Editing a minibinder against a PadR family transcriptional regulator

The target is a PadR family transcriptional regulator from Bacillota.

Target sequence: MTVDKSLLAGSTTMLVLKLLDGQDMYGYQMIEELARRSERAFALKTGTLYPLLHSLEEKELIRSYEKDEGAARPRRYYHLECKGQHLLREKEVEWATFTTAVDRVLKGGVCLGSA

Starting binder sequence: GEEIRLAAGIPLTPEMVGQYVLDAYDAARDFERLARNGAPLSDLEWKLARVRSMHESAGPADREFFERLIRRMQEVVDARR

Folding the sequences together gives this model.
């Protein structure tokens, strides 16, 4: 089951930065890892990912480099910069606040008692 | 291994070494491994959908590559039924 793309779009920056938190990754790896961690709820498209990565690099939130690890060709890895780490932490706090508020509405809105 | 070469016969050219084609090679390698190891059909179908999504983003120069790759991947999926 996948999540509606509008919900994914609202989280995409935070999720990409989170994938790079503590570990550098190449683009295909990010797509696969996001799918793995979300049990395939998120199917991030390459056509969404690479423009975002370019934008994040222009903003100095991440940087890229090429690395040869025995593949047929070098891969471009992305690294989370300190500025990107700060943005990620802000996004995580914002998300926690948002999800808590949504949960309060949903749990309070569940009409189990047929009141 | 190289027992299944889904992209065989479709050589990379400098114009085709865009990020989407490179990702498709990675996806094809993973698909080949999953198929060889008897992974569930749903895993193969998931990977094929990812390659179809890459195809949607690819430029005109890469369309024949993706069409051939997708056809070959679909054949493997169909054979597993």
């Amino acid at each position: 089951m996948t999540v509606d793309k509008s919900l994914l779009a609202g989280s995409t920056t935070m999720l990409v930065l989170k994938l790079l938190d503590g570990q550098d990754m190449y683009g295909y790896q990010m797509i696969e890892e996001l799918a793995r961690r979300s049990e395939r709820a998120f199917a991030l498209k390459t056509g969404t990912l690479y423009p975002l990565l370019h934008s994040l690099e222009e903003k100095e939130l991440i940087r890229s480099y090429e690395k040869d690890e025995g593949a047929a060709r070098p891969r471009r890895y992305y690294h989370l910069e300190c500025k990107g780490q700060h943005l990620l932490r802000e996004k995580e706090v914002e998300w926690a606040t948002f999800t808590t508020a949504v949960d309060r509405v949903l749990k309070g809105g569940v009409c189990l008692g047929s009141a | 291994g190289e027992e299944i070469r889904l992209a065989a016969g479709i050589p990379l050219t400098p114009e085709m070494v865009g990020q989407y084609v490179l990702d498709a090679y990675d996806a094809a390698r993973d698909f080949e491994r999953l198929a060889r190891n008897g992974a569930p059909l749903s895993d193969l179908e998931w990977k094929l959908a990812r390659v179809r999504s890459m195809h949607e983003s690819a430029g005109p120069a890469d369309r024949e590559f993706f069409e051939r790759l997708i056809r070959r991947m679909q054949e493997v999926v169909d054979a597993r039924r």

All structures and binding effects here are computed estimates that experiments would have to confirm.

Problem: Is a variant of the starting binder with leucine 22 to lysine and aspartate 43 to threonine a stronger binder?

Solution: No, it is predicted to be far weaker, with no reliable placement on the target. Leu22, in helix 2, originally rests against target Arg73, and Asp43, in helix 3, forms a salt bridge with target Arg40. Lysine may repel the first arginine, and threonine cannot balance the second's charge. Either could matter, and the starting design stays.

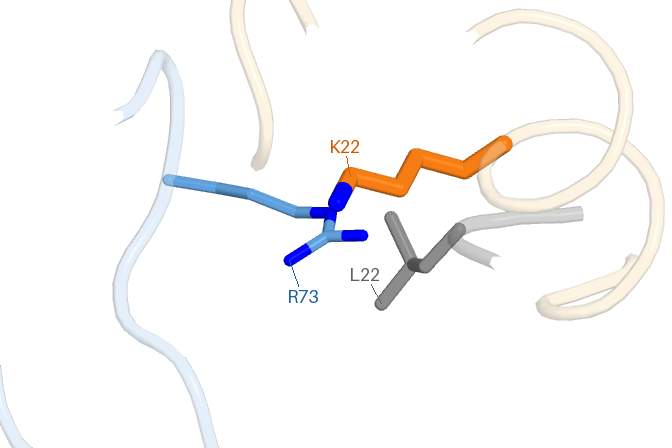
Leucine 22 to lysine beside target Arg73, with the old side chain gray, the new one orange and target residues blue. The close-ups each come from a single predicted structure, whose polar contacts are dashed; the text follows the consensus of the predictions, so the two can differ.

Problem: How do isoleucine 4 to glutamate, in helix 1, and glycine 18 to arginine, in helix 2, affect binding?

Solution: Favourably: predicted binding improves, and both edits are kept. Neither position holds a steady contact before or after, so the cause is unclear. The binder shifts, bringing its Ala7 against target Pro51 and its Ile10 against Pro51 and His54, while binder Asp30 stops packing on target Tyr28.

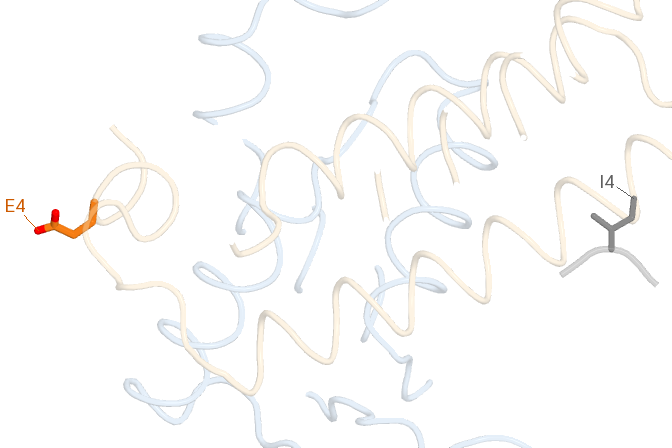
Isoleucine 4 to glutamate, with no target residue close enough to draw.

Problem: Is the variant with glutamate 15 to methionine and aspartate 26 to asparagine, both in helix 2, predicted to beat the best design so far?

Solution: No, it is predicted to be far worse. Position 15 still lies against target Arg76 and position 26 against target Tyr28, but their respective salt bridges to Arg76 and Arg75 disappear. This suggests that the arginine-bearing strand wants negative charge opposite it, though the edits cannot be weighed separately.

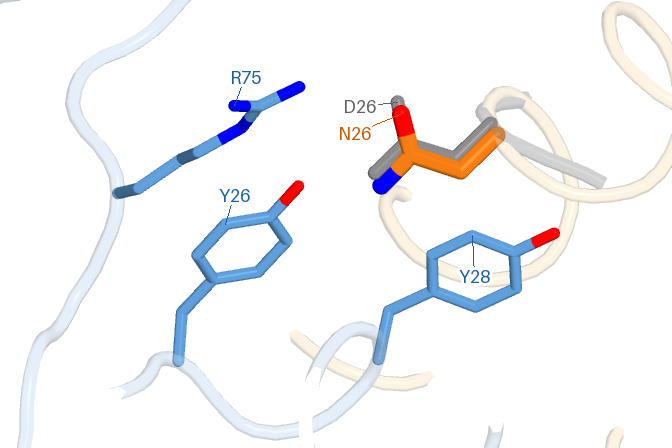
Aspartate 26 to asparagine, with target Tyr26, Tyr28 and Arg75.

Problem: Do serine 53 to aspartate, in helix 3, and arginine 68 to glutamate, in helix 4, make a stronger binder?

Solution: No, it is expected to bind about as well, and neither is kept. Ser53 only grazes target Lys45 and Thr46, whereas aspartate packs against Lys45 and hydrogen bonds to the side chain and backbone of Thr46. Position 68 makes no steady contact. The cost of stripping water from a carboxylate may offset the new bonds.

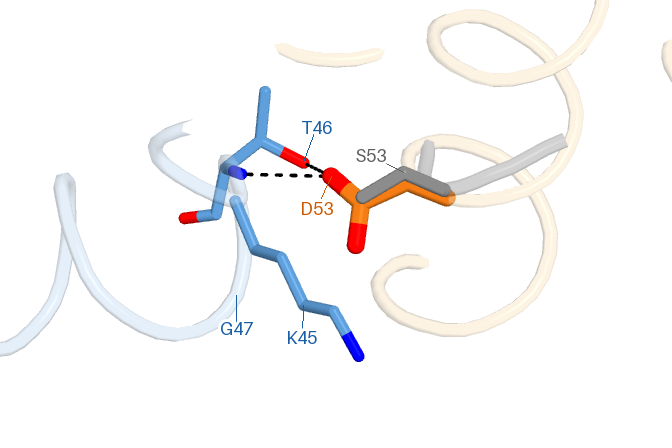
Serine 53 to aspartate, with target Lys45, Thr46 and Gly47.

Problem: What is the effect of glutamine 19 to glutamate, in helix 2, with arginine 50 to leucine, in helix 3?

Solution: Favourable: modelled binding improves, making this the best design so far. Glu19 keeps its packing against target Tyr50 and adds a salt bridge to Arg75. Binder Arg50 only brushed target Ile31 and Ala43, while leucine settles against Tyr28 and Ile31, a nonpolar surface that plausibly suits it. Binder Asp26 also gains a hydrogen bond to target Tyr26.

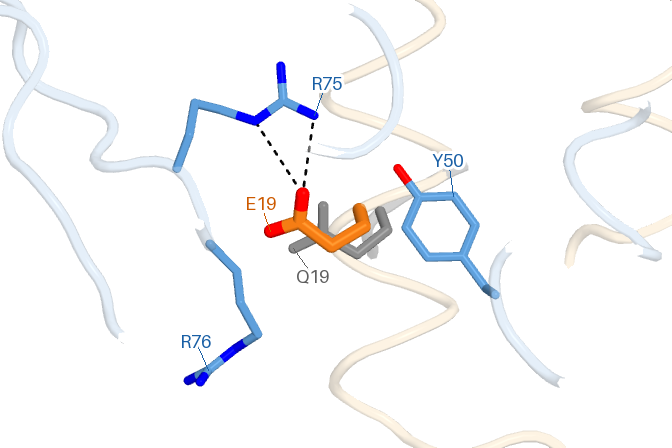
Glutamine 19 to glutamate, with target Tyr50, Arg75 and Arg76.

Problem: Is the variant with glutamate 2 to glycine, in helix 1, and arginine 18 to glutamine predicted to be the better binder?

Solution: No, it is predicted to be comparable and is set aside. Binder Glu2 loses its contact with target Ala9, and position 18 its faint touch on target Glu66. Both contacts appear dispensable.

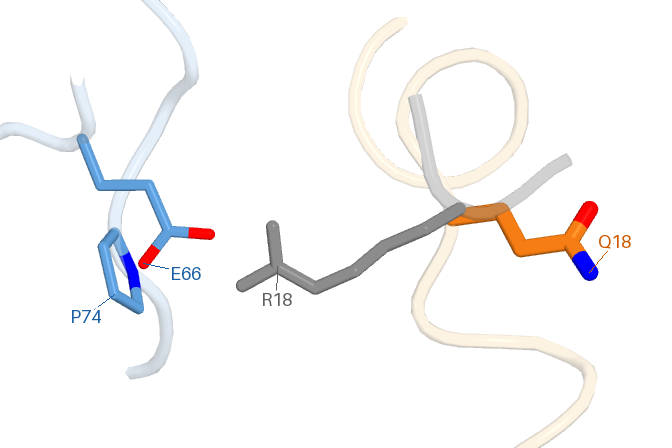
Arginine 18 to glutamine, with target Glu66 and Pro74.

Problem: Does glycine 1 to serine give a stronger binder?

Solution: No, predicted binding is about the same, so glycine stays. Neither residue at this tip of the binder engages the target steadily.

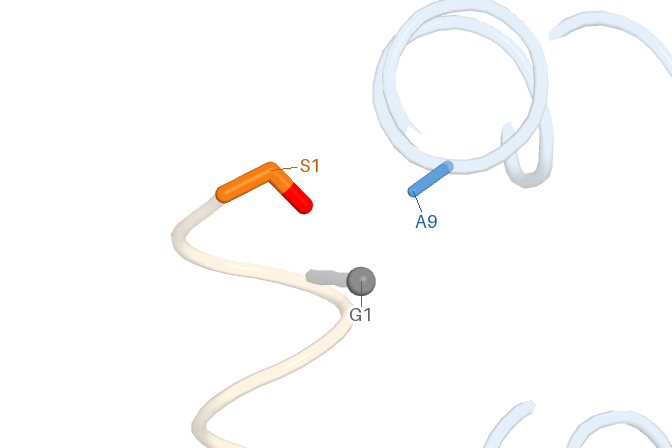
Glycine 1 to serine, with target Ala9.

Problem: How does arginine 63 to histidine affect binding?

Solution: Neutrally: computed binding is essentially unaltered, and arginine stays. This helix 4 position has no steady target contact with either side chain.

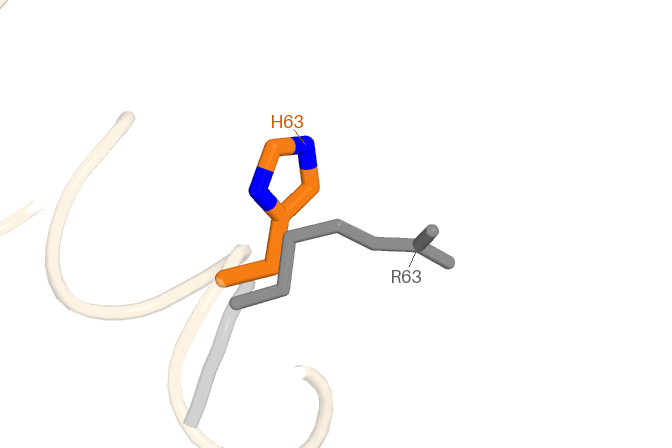
Arginine 63 to histidine, with no target residue close enough to draw.

Problem: Is the glutamate 19 to glutamine variant predicted to be the better binder?

Solution: No, it is predicted to be comparable, and Glu19 remains. Glutamine still lies against target Tyr50, trading the Arg75 salt bridge for a hydrogen bond to target Tyr78. Since this reversal costs little, Leu50 probably supplied most of the gain when the two edits came together.

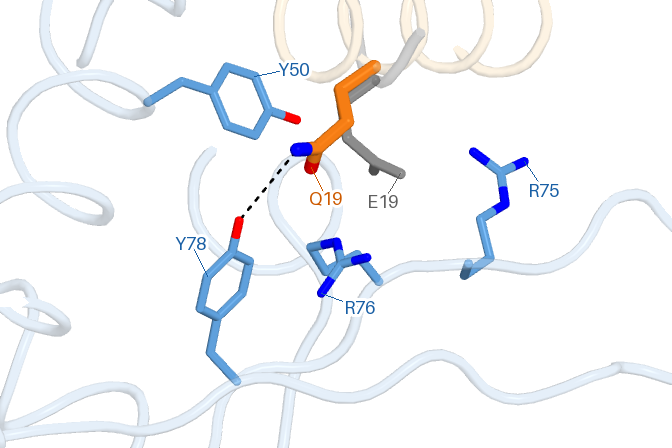
Glutamate 19 to glutamine, with target Tyr50, Arg75, Arg76 and Tyr78.

Problem: Do glutamate 2 to isoleucine and tryptophan 46 to glutamate, the latter in helix 3, make a stronger binder?

Solution: No, the variant is predicted to be weaker. Binder Trp46 covers target Ala35, Arg40 and Ala43. Glutamate reaches only Arg40, forming a salt bridge while binder Asp43 loses its own, so the acids may compete. Ile2 drops the contact with target Ala9, but that loss was tolerated with glycine, making position 46 the likelier cause.

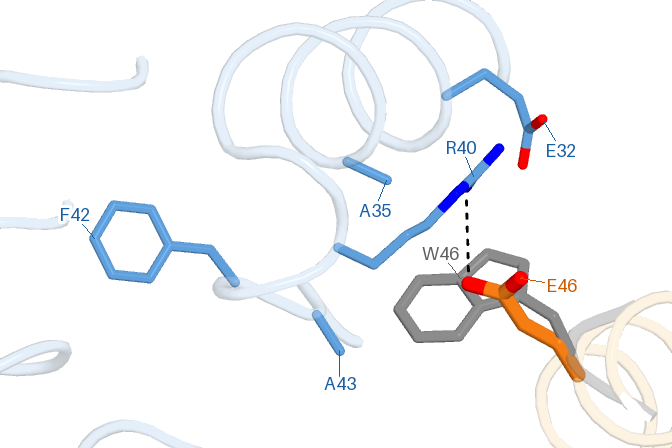
Tryptophan 46 to glutamate, with target Ala35, Arg40 and Ala43.

Problem: What is the effect of serine 42 to asparagine and lysine 47 to glycine, both in helix 3?

Solution: Unfavourable: predicted binding suffers greatly. Ser42 merely grazes target Arg40, and asparagine loses that touch. Glycine forfeits much more, namely Lys47's hydrogen bond to target Tyr28 and salt bridge to Glu32, and it may also loosen the helix. Losing the lysine is the likelier cause, though it is not tested alone.

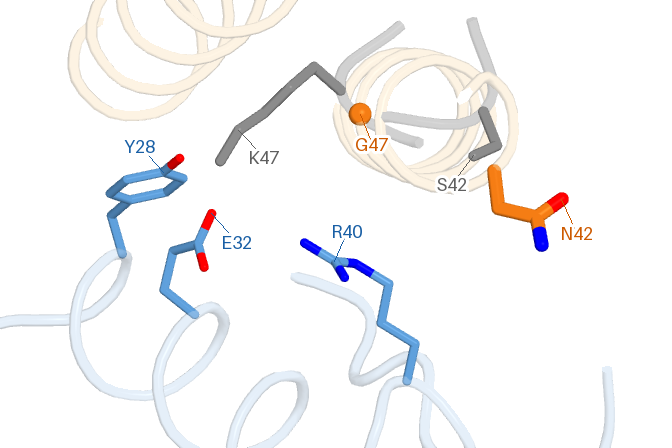
Lysine 47 to glycine and serine 42 to asparagine, with target Tyr28, Glu32 and Arg40.

Problem: Is the variant with tyrosine 25 to leucine, in helix 2, and tryptophan 46 to histidine predicted to be the better binder?

Solution: No, it is predicted to be comparable and is not adopted. Tyr25 has no steady contact, and leucine just reaches target Arg73. His46 retains packing on target Arg40 but not on Ala35 or Ala43, while binder Ser53 gains a hydrogen bond to target Thr46. A smaller ring seems acceptable at 46 in this combination.

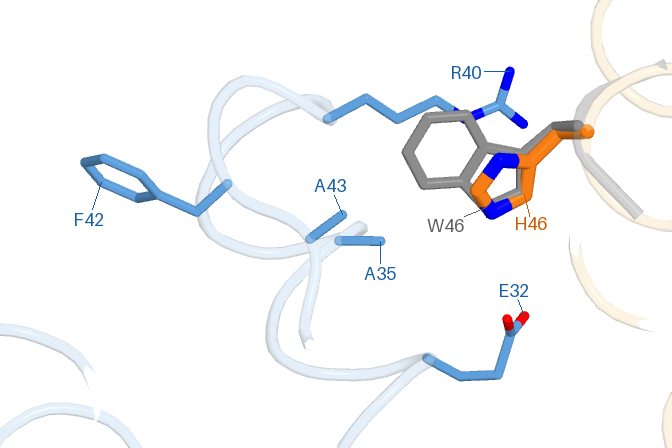
Tryptophan 46 to histidine, with target Ala35, Arg40 and Ala43.

Problem: Does tyrosine 20 to glutamate, in helix 2, give a stronger binder?

Solution: Yes, it is predicted to be stronger and becomes the best design so far. Tyrosine packs against target Thr46 and Tyr50. Glutamate leaves Tyr50 but stays against Thr46 and hydrogen bonds to it. Helix 1 also engages, with binder Glu3 pairing with target Lys59 and binder Glu4 meeting target Thr12. The smaller, polar side chain may let the binder seat better.

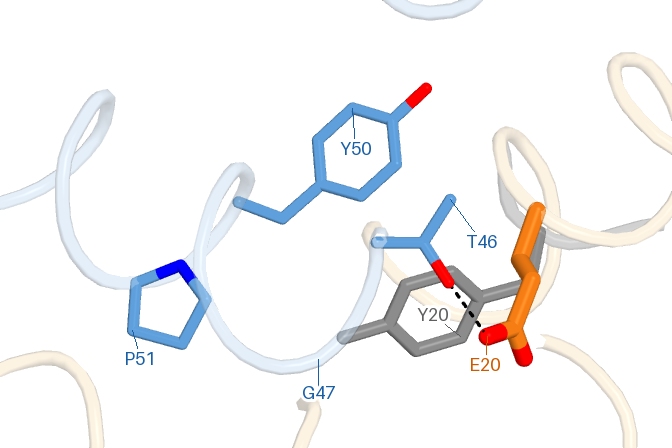
Tyrosine 20 to glutamate, with target Thr46, Gly47, Tyr50 and Pro51.

Problem: How do glutamate 15 to tyrosine and arginine 18 to tyrosine affect binding?

Solution: Unfavourably: predicted binding suffers. Glu15 forms a salt bridge with target Arg76, despite the like charge of target Glu66 nearby, and Arg18 brushes target Arg73. Neither tyrosine finds a steady partner, and binder Glu3 and Glu4 lose their contacts with target Lys59 and Thr12. As with methionine at 15, the missing charge is a plausible contributor.

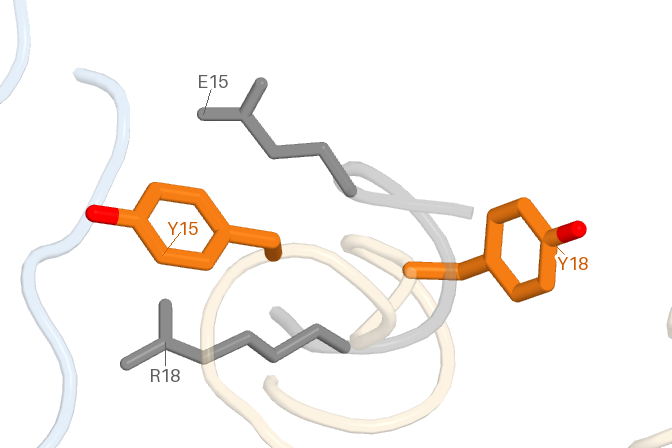
Glutamate 15 to tyrosine and arginine 18 to tyrosine, with no target residue close enough to draw.

Problem: Is the glutamate 4 to alanine variant predicted to be the better binder?

Solution: No, it is predicted to be comparable, so Glu4 stays. Glutamate packs against target Thr12, Thr13 and Leu52 and hydrogen bonds to Thr13. Alanine does none of this, and the salt bridge from binder Glu3 to target Lys59 also goes. These helix 1 contacts apparently add little.

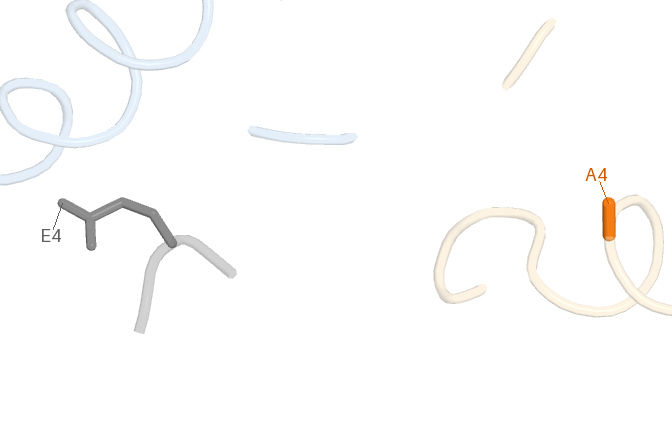
Glutamate 4 to alanine, with no target residue close enough to draw.

Problem: Do glutamate 4 to aspartate and isoleucine 10 to leucine, in the loop after helix 1, make a stronger binder?

Solution: No, it is expected to bind about as well, and neither is kept. The shorter acid rests against target Ala9 in place of Thr12, Thr13 and Leu52. Leu10 loses isoleucine's slight contact with target Pro51. Again this end of the binder seems forgiving.

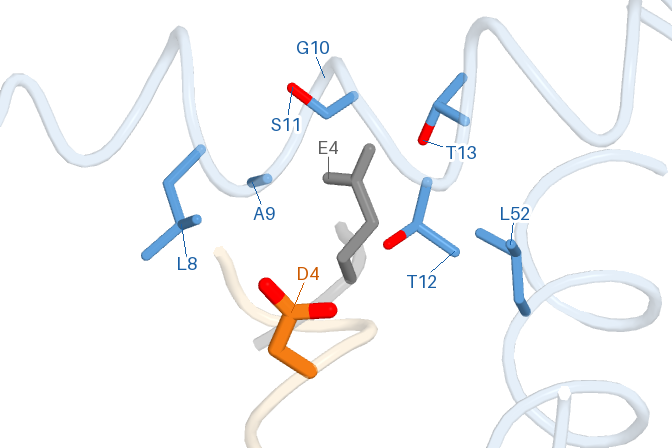
Glutamate 4 to aspartate, with target Ala9, Thr12, Thr13 and Leu52.

Problem: What is the effect of aspartate 30 to leucine, in helix 2, with glutamate 56 to alanine, in helix 3?

Solution: Unfavourable: predicted binding falls sharply, and no dependable bound arrangement emerges. In the best design so far, Asp30 packs against target Tyr28 and hydrogen bonds to it, despite lying near target Glu32, while Glu56 only skims target Lys45. Leucine cannot make that hydrogen bond, which may be the main loss, but the edits are not separated.

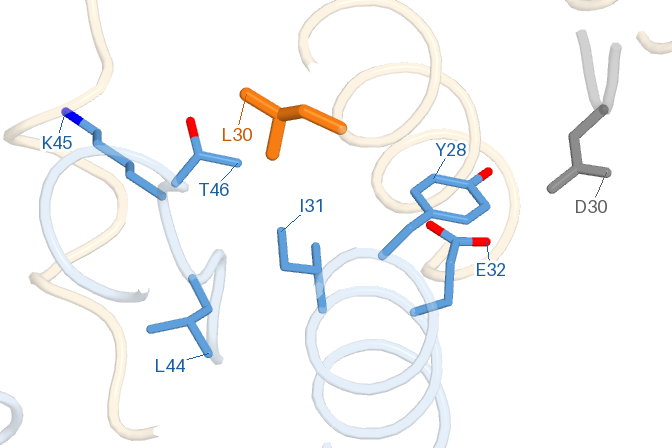
Aspartate 30 to leucine, with target Tyr28, Ile31 and Glu32.

Problem: Is the variant with arginine 18 to proline and tryptophan 46 to histidine predicted to be the better binder?

Solution: No, it is predicted to be far worse. Pro18 loses a faint contact with target Arg73, and His46 again keeps only target Arg40. The binder shifts, losing contacts with target Lys59 and Thr12. Histidine was tolerated in an earlier combination, so proline distorting helix 2 is the more likely explanation.

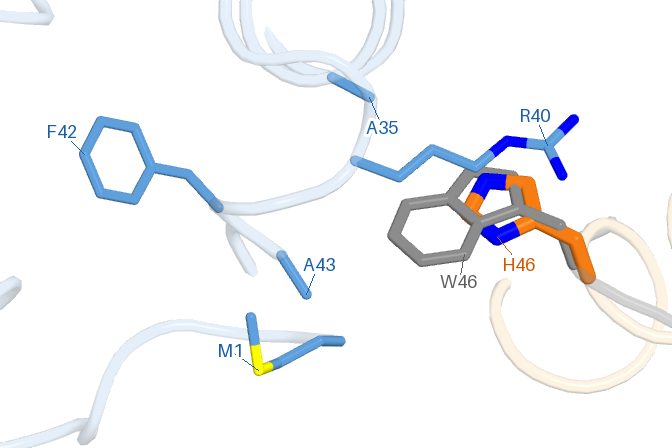
Tryptophan 46 to histidine, with target Ala35, Arg40 and Ala43.

Problem: Does glutamate 19 to lysine give a stronger binder?

Solution: No, it is predicted to be far weaker. Lysine still lies against target Tyr50 but loses the packing on Arg76 and the salt bridge to Arg75, which binder Arg29 now approaches. Because neutral glutamine was tolerated earlier, repulsion from the target's arginines explains this better than the lost bridge alone.

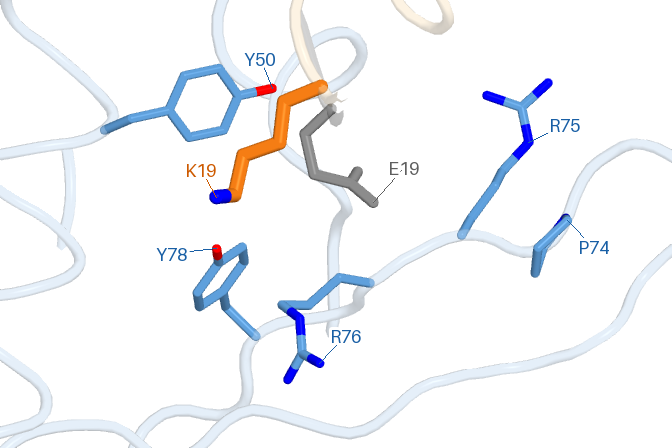
Glutamate 19 to lysine, with target Tyr50, Arg75 and Arg76.

The best design overall carries isoleucine 4 to glutamate, glycine 18 to arginine, glutamine 19 to glutamate, tyrosine 20 to glutamate and arginine 50 to leucine. It is predicted to bind far better than the start, with a confidently modelled interface.

Final binder sequence: GEEERLAAGIPLTPEMVREEVLDAYDAARDFERLARNGAPLSDLEWKLALVRSMHESAGPADREFFERLIRRMQEVVDARR

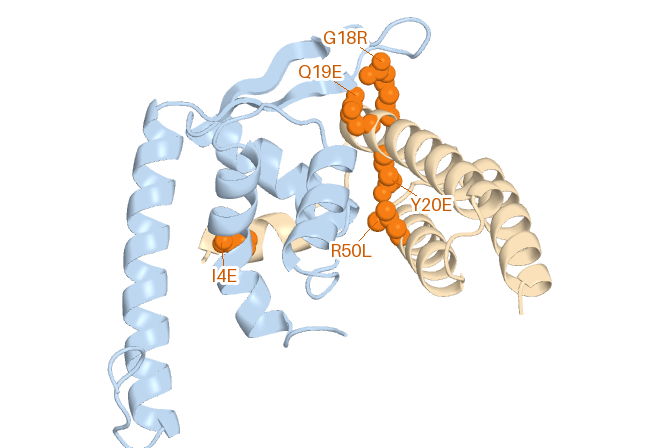
The final complex, with the target pale blue, the binder pale orange and side chains that differ from the start as orange spheres.

The predictions favour an acidic face on binder helix 2. Glu15, Glu19, Asp23 and Asp26 meet target Arg75 and Arg76, although glutamine also serves at 19, and glutamate outperforms tyrosine at 20, beside target Thr46. Around target Tyr28 they favour hydrogen bonding from binder Asp30 and Lys47, with nonpolar Leu50 also covering target Ile31. Near target Arg40 they favour an acid at binder position 43 and a ring at 46. Much of this rests on paired edits, so individual contributions remain uncertain.

Binder positions 1, 2, 4, 10, 63 and 68 appear tolerant. The predictions argue against positive charge at 19 and, less certainly, at 22, against proline within helix 2, and against removing the polar side chains that hold target Tyr28 and the arginines.